The target is a YcfA-like protein from Alphaproteobacteria.

Target sequence: MCALRTIRLIDRMRKNPQSDWKIDDVITVCREHGLQCQPPRGGGSHYKVAHDRIREIVTIPYKRPIKPVYIRKLVKLVDAVEGR

Starting nanobody, numbered sequentially along the chain: EVQLQASGGGLVQAGGSLRLSCAASGSNANAYNRAWYRQSPGKERELVAKSYFRSTNYADSVKGRFTISNDAAKNTVDLQMNSLKPEDTAVYYCNARRYYGSYDYPSTENVWGQGTQVTVSS

This is the structural model for those sequences.
């Protein structure tokens, strides 16, 4: 059995924020968790990620690999949305 | 995905007020940025107000008279319309939009509610 198929991407990020994460992984998390996700405008380098119920807006650079500090911020946002 | 239901339209005298409400149902409603548009006969649909990333923006013609508000807990976005003028007469549409996809292939989803008629008599 592929137990990994039932493990959510955010759970993998929480366990290993230092892994080789890329911006498409962040976009996938946004889709899976109902987060607002906006690409950079005007040649910028950061995506905006937010949820209407959470005050903080998280900005995440697209350059791979995404540094662990940004992965942890994304995890924190998702945890707050889920009430963890 | 999300479905939008607009309500609150009607007939009102100039100088009056109306409050429109747009309820979102379905999964991931909070992933969408919300807006109100309107369309008068013979004219293109125009933006009235938007609520994107907790920023609000208004068409110049409605600034100071209309207020958009987002209730994330109820998944509703309301448009309070004060000091109504005959030129505000239109079908009002609520809108939900999100940008995503991949870095190299961005995509946009647009969802429209059914229109609700606002008629302002002199």
């Amino acid at each position: 059995m592929c137990a990994l198929r039932t493990i959510r991407l955010i759970d993998r990020m929480r366990k290993n924020p230092q892994s080789d994460w890329k911006i498409d992984d962040v976009i996938t998390v946004c889709r899976e968790h109902g987060l607002q996700c906006q690409p950079p405008r005007g040649g910028g380098s950061h995506y905006k990620v937010a949820h209407d119920r959470i005050r903080e807006i998280v900005t995440i650079p697209y350059k791979r690999p995404i540094k662990p500090v940004y992965i942890r911020k994304l995890v924190k946002l998702v945890d707050a949305v889920e009430g963890r | 995905e999300v479905q939008l239901q607009a309500s609150g339209g009607g007939l009102v005298q100039a100088g009056g007020s109306l409050r429109l409400s747009c309820a979102a149902s379905g999964s991931n409603a909070n992933a969408y940025n919300r807006a109100w548009y309107r369309q008068s006969p013979g004219k293109e649909r125009e933006l009235v107000a938007k609520s994107y990333f907790r920023s609000t923006n208004y068409a110049d013609s409605v600034k100071g008279r209309f207020t958009i508000s987002n209730d994330a807990a109820k998944n509703t976005v309301d448009l309070q319309m004060n000091s109504l003028k005959p030129e505000d007469t239109a079908v009002y549409y609520c809108n939900a939009r999100r940008y995503y996809g991949s870095y190299d292939y961005p995509s946009t989803e647009n969802v429209w509610g059914q229109g609700t008629q606002v008629t302002v008599s002199s």

All complexes described here are computer models, and the binding outcomes are predicted from them rather than measured.

The first mutant is F53M, in CDR2, where the binder's Phe53 rests on target Gln36, Gln38, Lys48, Val49, Ala50 and Ile57. The replacement is predicted to be advantageous, and this mutant becomes the parent. Met53 gives up Val49 and Ile57 but reaches Cys37, while binder Asn30 gains hydrogen bonds to the backbone of target Gly34 and Asp52. A flexible hydrophobic chain may fit these target strands more closely than a rigid ring.

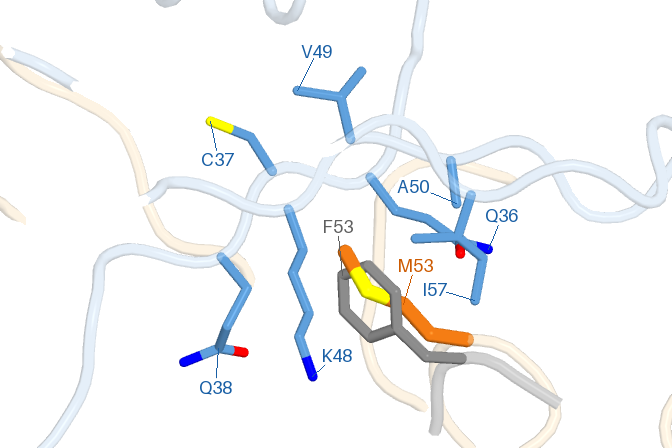
F53M beside target Gln36, Cys37, Gln38 and Ala50, with the old side chain gray, the new one orange and target residues blue. These views use one predicted model apiece and draw its polar contacts as dashes; the discussion ignores those that don't recur across predictions.

G101W alters a CDR3 glycine whose backbone hydrogen-bonds to Arg31 in a target helix. The mutant is a far poorer predicted binder, and no reliable pose emerges. Glycine may let the loop approach the helix too closely to leave room for an indole ring.

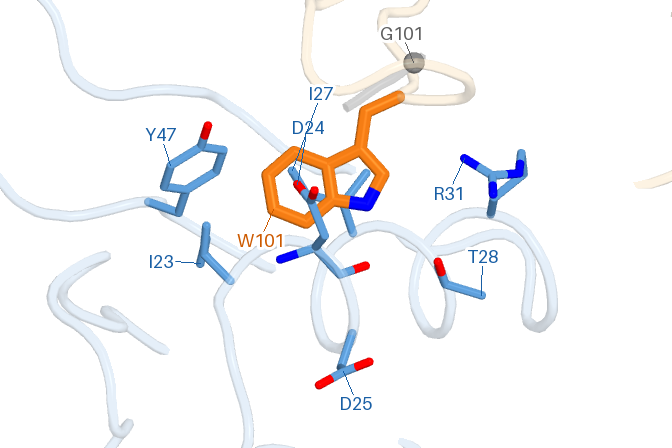
G101W overlaid on the parent's pose, near target Asp24, Ile27 and Arg31.

Y52N+Y99R changes two binder tyrosines. Tyr52 in CDR2 lies against target Gln36 and Gln38 and hydrogen-bonds to the Cys37 backbone, while Tyr99 in CDR3 covers target Ile27, Cys37, Pro39 and Tyr47. The pair is predicted to be severely damaging. No dependable complex is modelled, plausibly because two packing rings are removed, although their contributions cannot be separated.

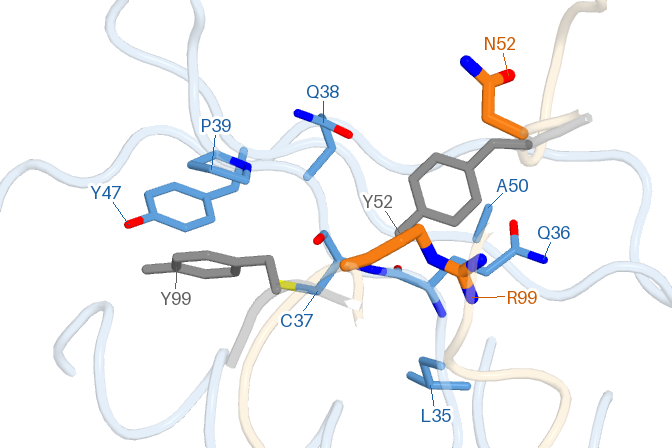
Y52N+Y99R overlaid on the parent's pose, near target Gln36, Cys37, Pro39 and Tyr47.

Y52P+Y103F again replaces binder Tyr52, together with CDR3 Tyr103, which packs against target Ile23, Tyr47 and Tyr62 and hydrogen-bonds through its backbone to Asp24. The result is a much poorer predicted binder whose placement is uncertain. Proline cannot reproduce the reach of Tyr52 and may distort CDR2, but this mutant alone does not identify the cause.

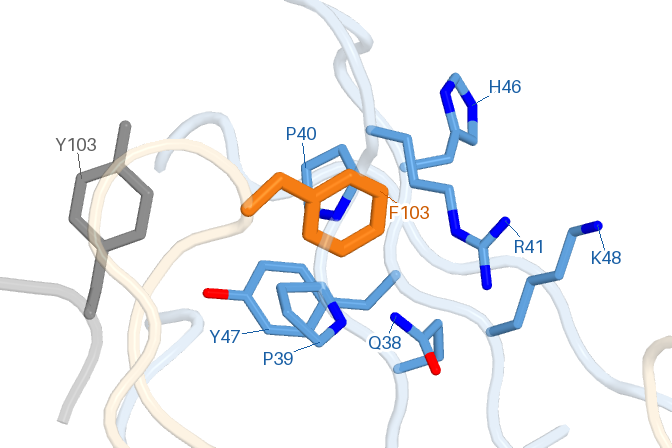
Y103F, from Y52P+Y103F, overlaid on the parent's pose near target Gln38, Pro39 and Tyr47.

A31L+S102F enlarges two small binder residues: Ala31 in CDR1, which touches target Gly34, and Ser102 in CDR3, which grazes target Asp24 and Ile27. The combination is predicted to be strongly damaging. The binder shifts, leaving Leu31 only brushing target Cys37 and Phe102 without a stable partner. Binder Tyr32 now meets target Gln38 and Pro39, but binder Asn28 loses target Arg31 and Gly34. Added bulk at either position may displace the loops.

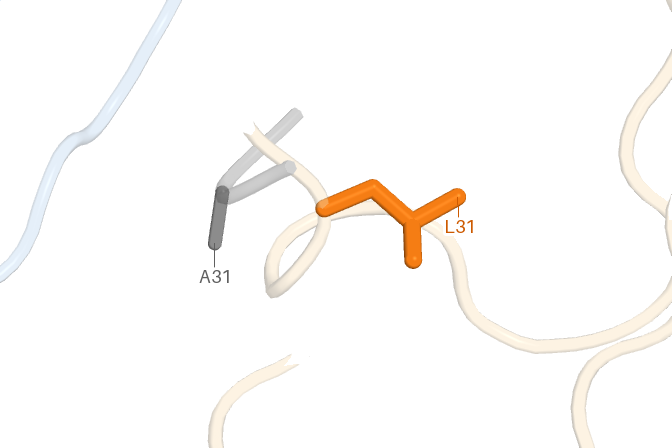
A31L, with the parent overlaid on the mutant's pose and no target residue near enough to draw.

Y103W places a larger ring where the binder's tyrosine meets target Ile23, Tyr47 and Tyr62. This mutant is a poorer predicted binder. Trp103 keeps those contacts and the backbone bond to target Asp24, but binder Tyr99 loses target Tyr47. Since both binder rings share that residue in the parent, enlarging one may crowd the other.

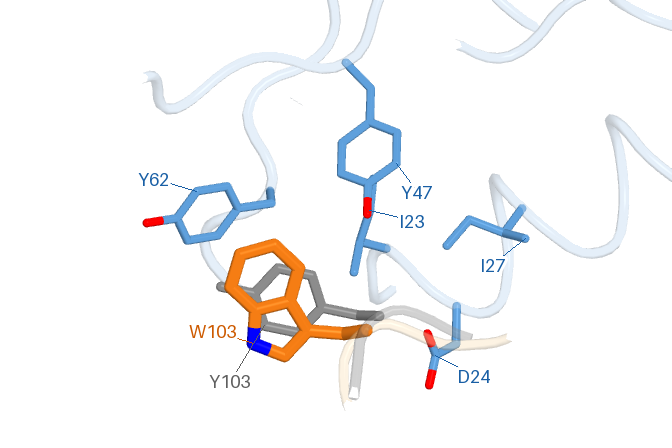
Y103W among target Ile23, Asp24, Tyr47 and Tyr62.

N30E concerns CDR1, where the binder's Asn30 hydrogen-bonds to target His51 and to the backbone of Gly34 and Asp52, and uses its own backbone to bond to Gln36. The replacement is predicted to be highly damaging, and modelling yields no convincing pose. Glutamate lacks a side-chain hydrogen-bond donor and would bring negative charge near target Asp52, either of which could be responsible.

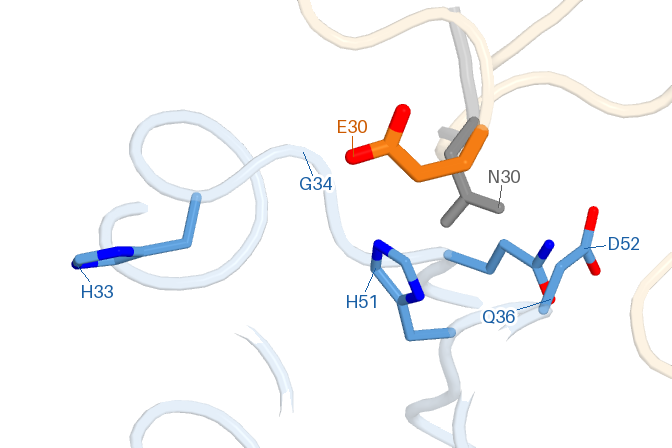
N30E overlaid on the parent's pose, near target Gly34, Gln36, His51 and Asp52.

M53W+R54Y replaces adjacent CDR2 residues. Binder Met53 lies on target Gln36, Cys37, Gln38, Lys48 and Ala50, and binder Arg54 hydrogen-bonds to the backbone of target His51, Asp52 and Ile54 while touching Arg55. The mutant is a far poorer predicted binder and cannot be placed with confidence. Two large rings may overfill this site, though either could be sufficient.

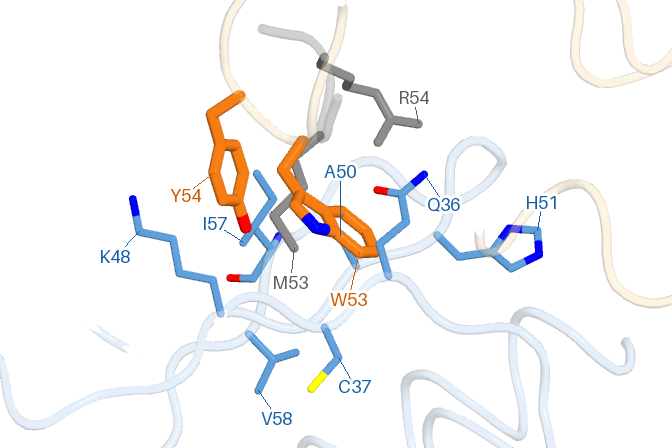
M53W+R54Y overlaid on the parent's pose, near target Gln36, Lys48, Ala50 and His51.

Y99T shortens the binder side chain spanning target Ile27, Cys37, Pro39 and Tyr47. The replacement is predicted to be damaging. Thr99 makes no persistent contact, and binder Asn28 loses its hydrogen bond to the target Arg31 backbone. Threonine is probably too small to cover this largely nonpolar patch.

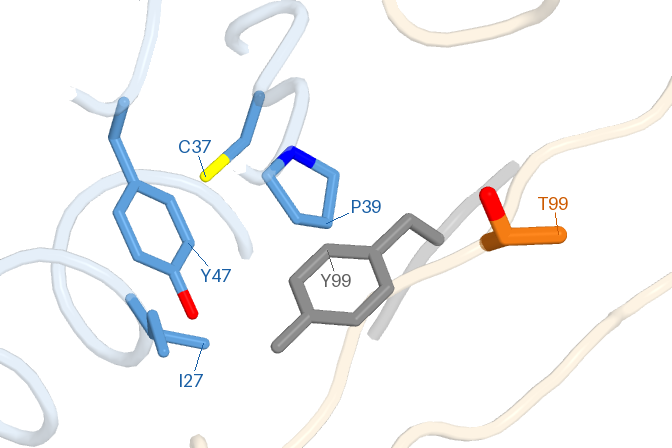
Y99T facing target Ile27, Cys37, Pro39 and Tyr47.

M53V+Y103G trims binder Met53, on the target strands around Cys37 and Ala50, and binder Tyr103, beside target Ile23, Tyr47 and Tyr62. A much poorer predicted binder results, without a well-defined pose. Valine is shorter than methionine and glycine has no side chain, so packing probably suffers at both sites.

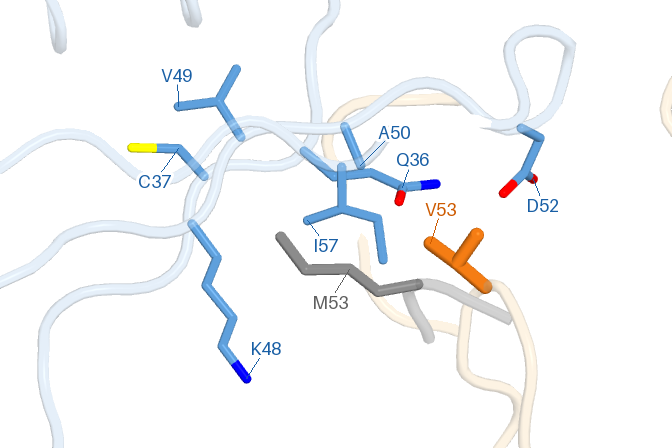
M53V, from M53V+Y103G, overlaid on the parent's pose near target Gln36, Cys37 and Ala50.

M53S+Y103F revisits the same two binder residues and the target patches they cover. The pair is predicted to be severely damaging, again leaving the binder's position unresolved. Small, polar serine seems a poor substitute for methionine's packing, although the tyrosine hydroxyl is removed at the same time.

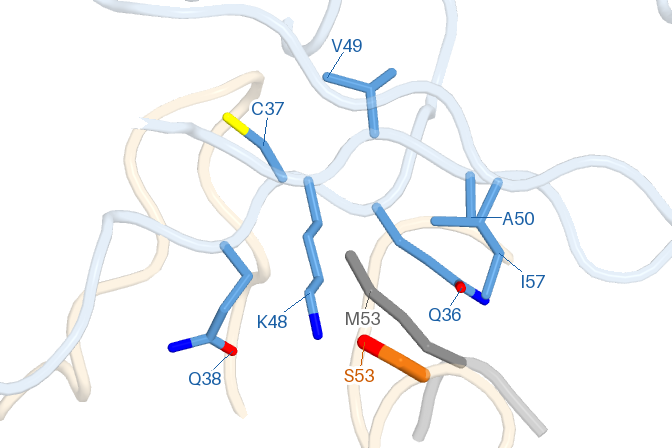
M53S, from M53S+Y103F, overlaid on the parent's pose near target Gln36, Cys37, Lys48 and Ala50.

N30W introduces an indole at binder Asn30, which hydrogen-bonds to target Gly34, Gln36, His51 and Asp52. The mutant is a far poorer predicted binder. Trp30 still packs against His51 and Asp52 but forms none of these bonds, even the one from its backbone to Gln36. Binder Tyr52 gains a bond to target Gln38 but loses Gln36 and Cys37, suggesting that the bulky ring disturbs the fit along this strand.

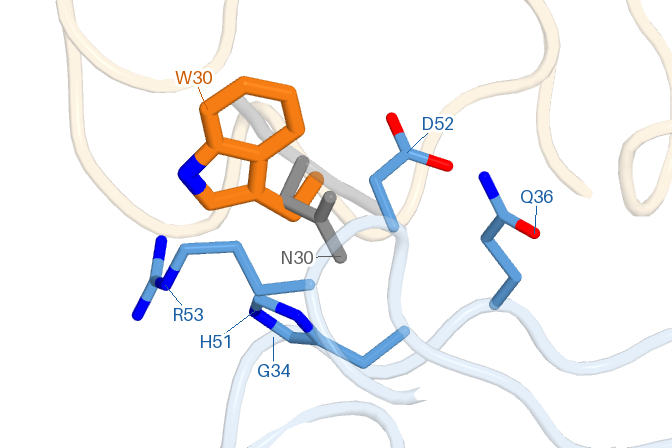
N30W beside target Gly34, Gln36, His51 and Asp52.

A31N+Y103R replaces binder Ala31, next to target Gly34, and binder Tyr103, against target Ile23, Tyr47 and Tyr62. Together they are predicted to be strongly damaging. Asn31 adds a contact with target Leu35, but Arg103 no longer touches Tyr47, and binder Asn30 loses its bonds to the target Gly34 and Asp52 backbone. Crowding in CDR1 and loss of aromatic packing in CDR3 are both plausible causes.

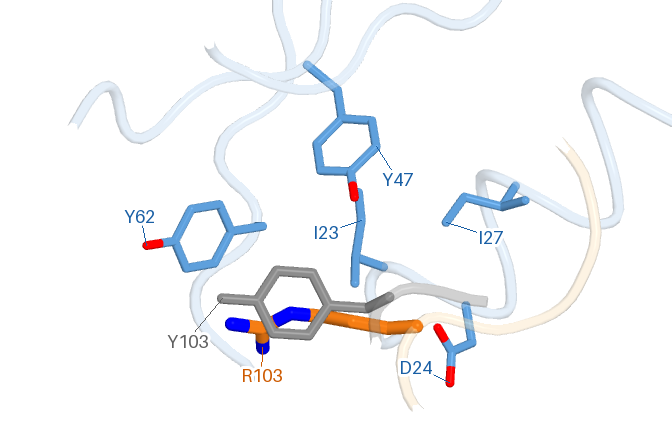
Y103R, from A31N+Y103R, among target Ile23, Asp24, Tyr47 and Tyr62.

R54N+Y103D changes binder Arg54, which bonds to the backbone of the target loop from His51 to Ile54, and binder Tyr103, whose backbone bonds to target Asp24. This is a much poorer predicted binder, with no trustworthy pose. Asparagine may fall short of the loop, and aspartate would put a carboxylate on a hydrophobic patch near Asp24, but neither effect is isolated.

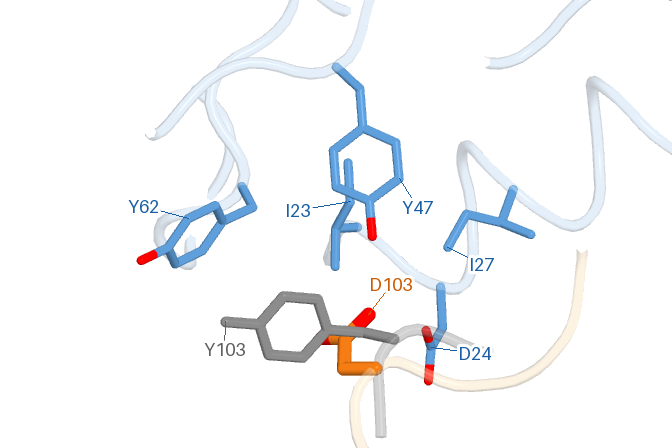
Y103D, from R54N+Y103D, overlaid on the parent's pose near target Ile23, Asp24 and Tyr47.

Y103F alone removes just the hydroxyl from the binder ring that contacts target Ile23, Tyr47 and Tyr62. It is predicted to be tolerated, with essentially no change, and the parent is retained. Phe103 preserves all the packing and the backbone bond to target Asp24, so the hydroxyl appears dispensable. This points to Y52P and M53S as the likely sources of damage in the earlier pairs with Y103F.

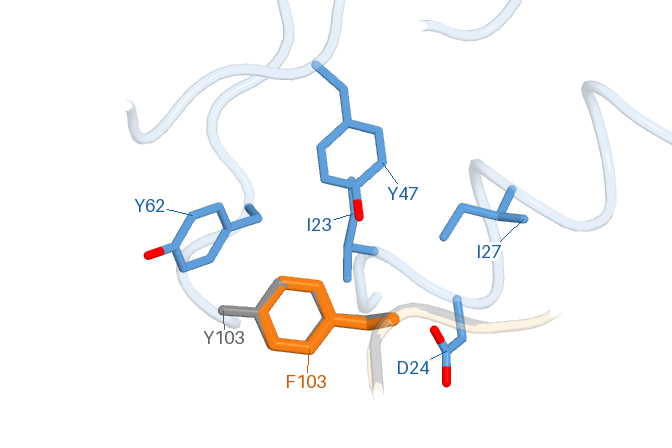
Y103F among target Ile23, Asp24, Tyr47 and Tyr62.

N28L+S102T replaces CDR1 Asn28, which hydrogen-bonds to the target Arg31 backbone and touches Gly34, and CDR3 Ser102, in faint contact with target Asp24 and Ile27. The pair is predicted to be damaging. Thr102 packs against Asp24, and binder Arg34 gains a salt bridge to target Asp52, but Leu28 finds no lasting contact and binder Asn30 loses its bonds to target Gly34 and Gln36. Leucine's inability to hydrogen-bond through its side chain may loosen CDR1, although S102T could also contribute.

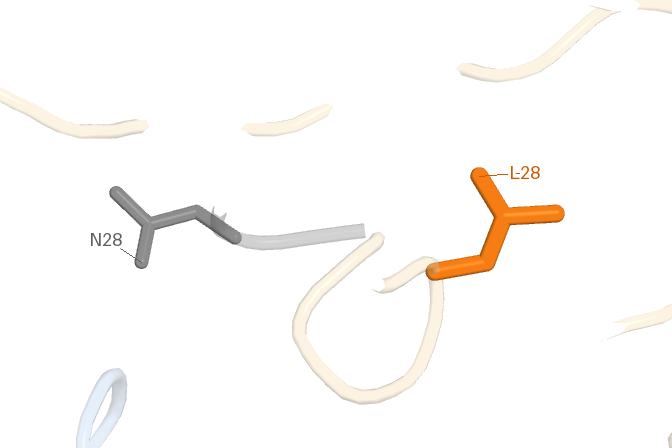
N28L, with the parent overlaid on the mutant's pose and no target residue near enough to draw.

N30H+R54H replaces binder Asn30 and Arg54, both of which hydrogen-bond to target His51 and Asp52. The combination is predicted to be advantageous and becomes the new parent, retaining F53M. His30 keeps only the backbone bond to target Gln36 and the packing against His51. His54 still bonds to the His51 and Ile54 backbone and now packs against target Asp52 and Ile57 as well as Arg55, while binder Met53 gains a backbone bond to Gln36. Compact, polar rings may fit well enough to offset the lost hydrogen bonds, and removing arginine may ease repulsion from target Arg55. Neither replacement can be credited separately.

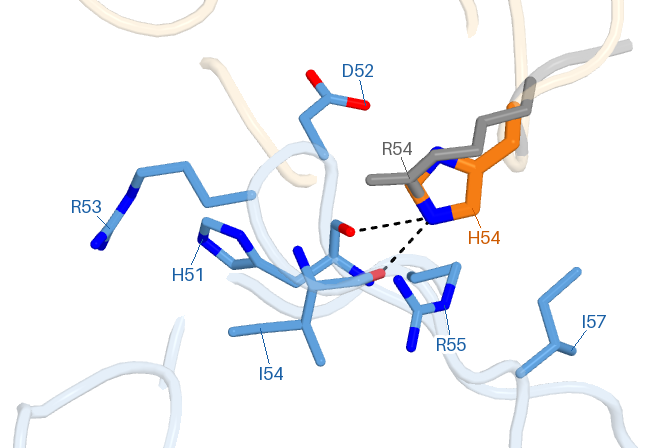
R54H, from N30H+R54H, beside target His51, Asp52, Ile54, Arg55 and Ile57.

Y99K, made in this parent, replaces the binder ring lying over target Ile27, Cys37, Pro39 and Tyr47. The mutant is a far poorer predicted binder and has no reliable pose. As with threonine, the broad aromatic face is lost, and lysine would also bring a charge onto a nonpolar surface.

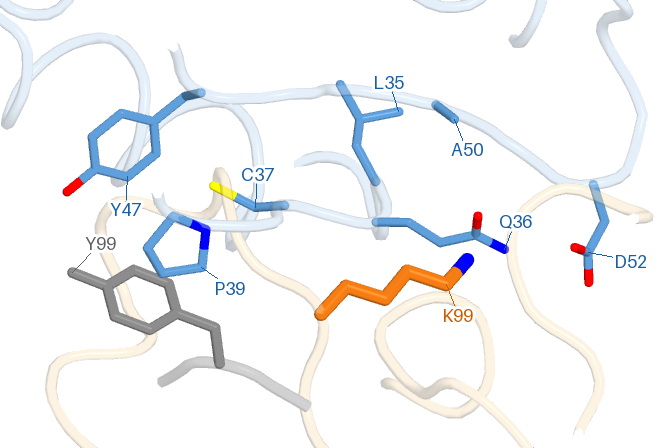
Y99K overlaid on the parent's pose, near target Cys37, Pro39 and Tyr47.

The best design overall is N30H+F53M+R54H. It is a far better predicted binder than the starting nanobody, although its interface is modelled with only moderate confidence.

Final sequence: EVQLQASGGGLVQAGGSLRLSCAASGSNAHAYNRAWYRQSPGKERELVAKSYMHSTNYADSVKGRFTISNDAAKNTVDLQMNSLKPEDTAVYYCNARRYYGSYDYPSTENVWGQGTQVTVSS

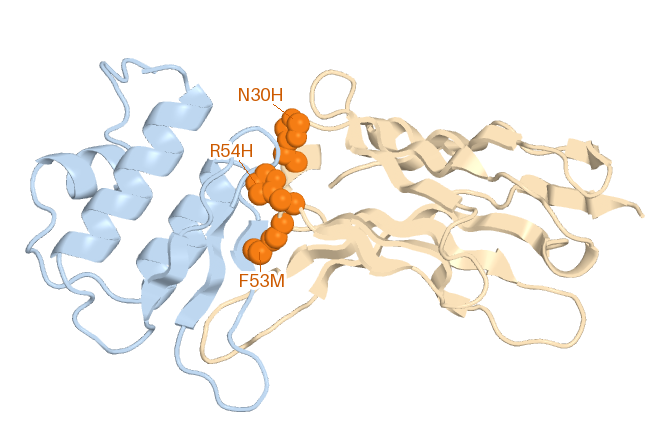
The final complex, with the target pale blue, the binder pale orange and the side chains that differ from the start shown as orange spheres.

For this target, the predictions favor two aromatic anchors in CDR3: tyrosine at binder position 99, over target Ile27, Cys37, Pro39 and Tyr47, and tyrosine or phenylalanine at 103, against target Ile23, Tyr47 and Tyr62. Between them, glycine at 101 is preferred beside target Arg31. Along the target's Gln36–Gln38 strand, they favor keeping binder Tyr52 and placing a flexible, hydrophobic methionine at 53. Around the target loop beginning at His51, they favor polar side chains at binder positions 30 and 54, with a pair of histidines doing best.

The predictions disfavor tryptophan at binder positions 30, 101 and 103, glutamate at 30, and threonine or lysine at 99. On the weaker evidence of double mutants, they also argue against shrinking residue 53, removing the ring at 52, introducing charge at 103, making 28 nonpolar, or enlarging 31 and 102.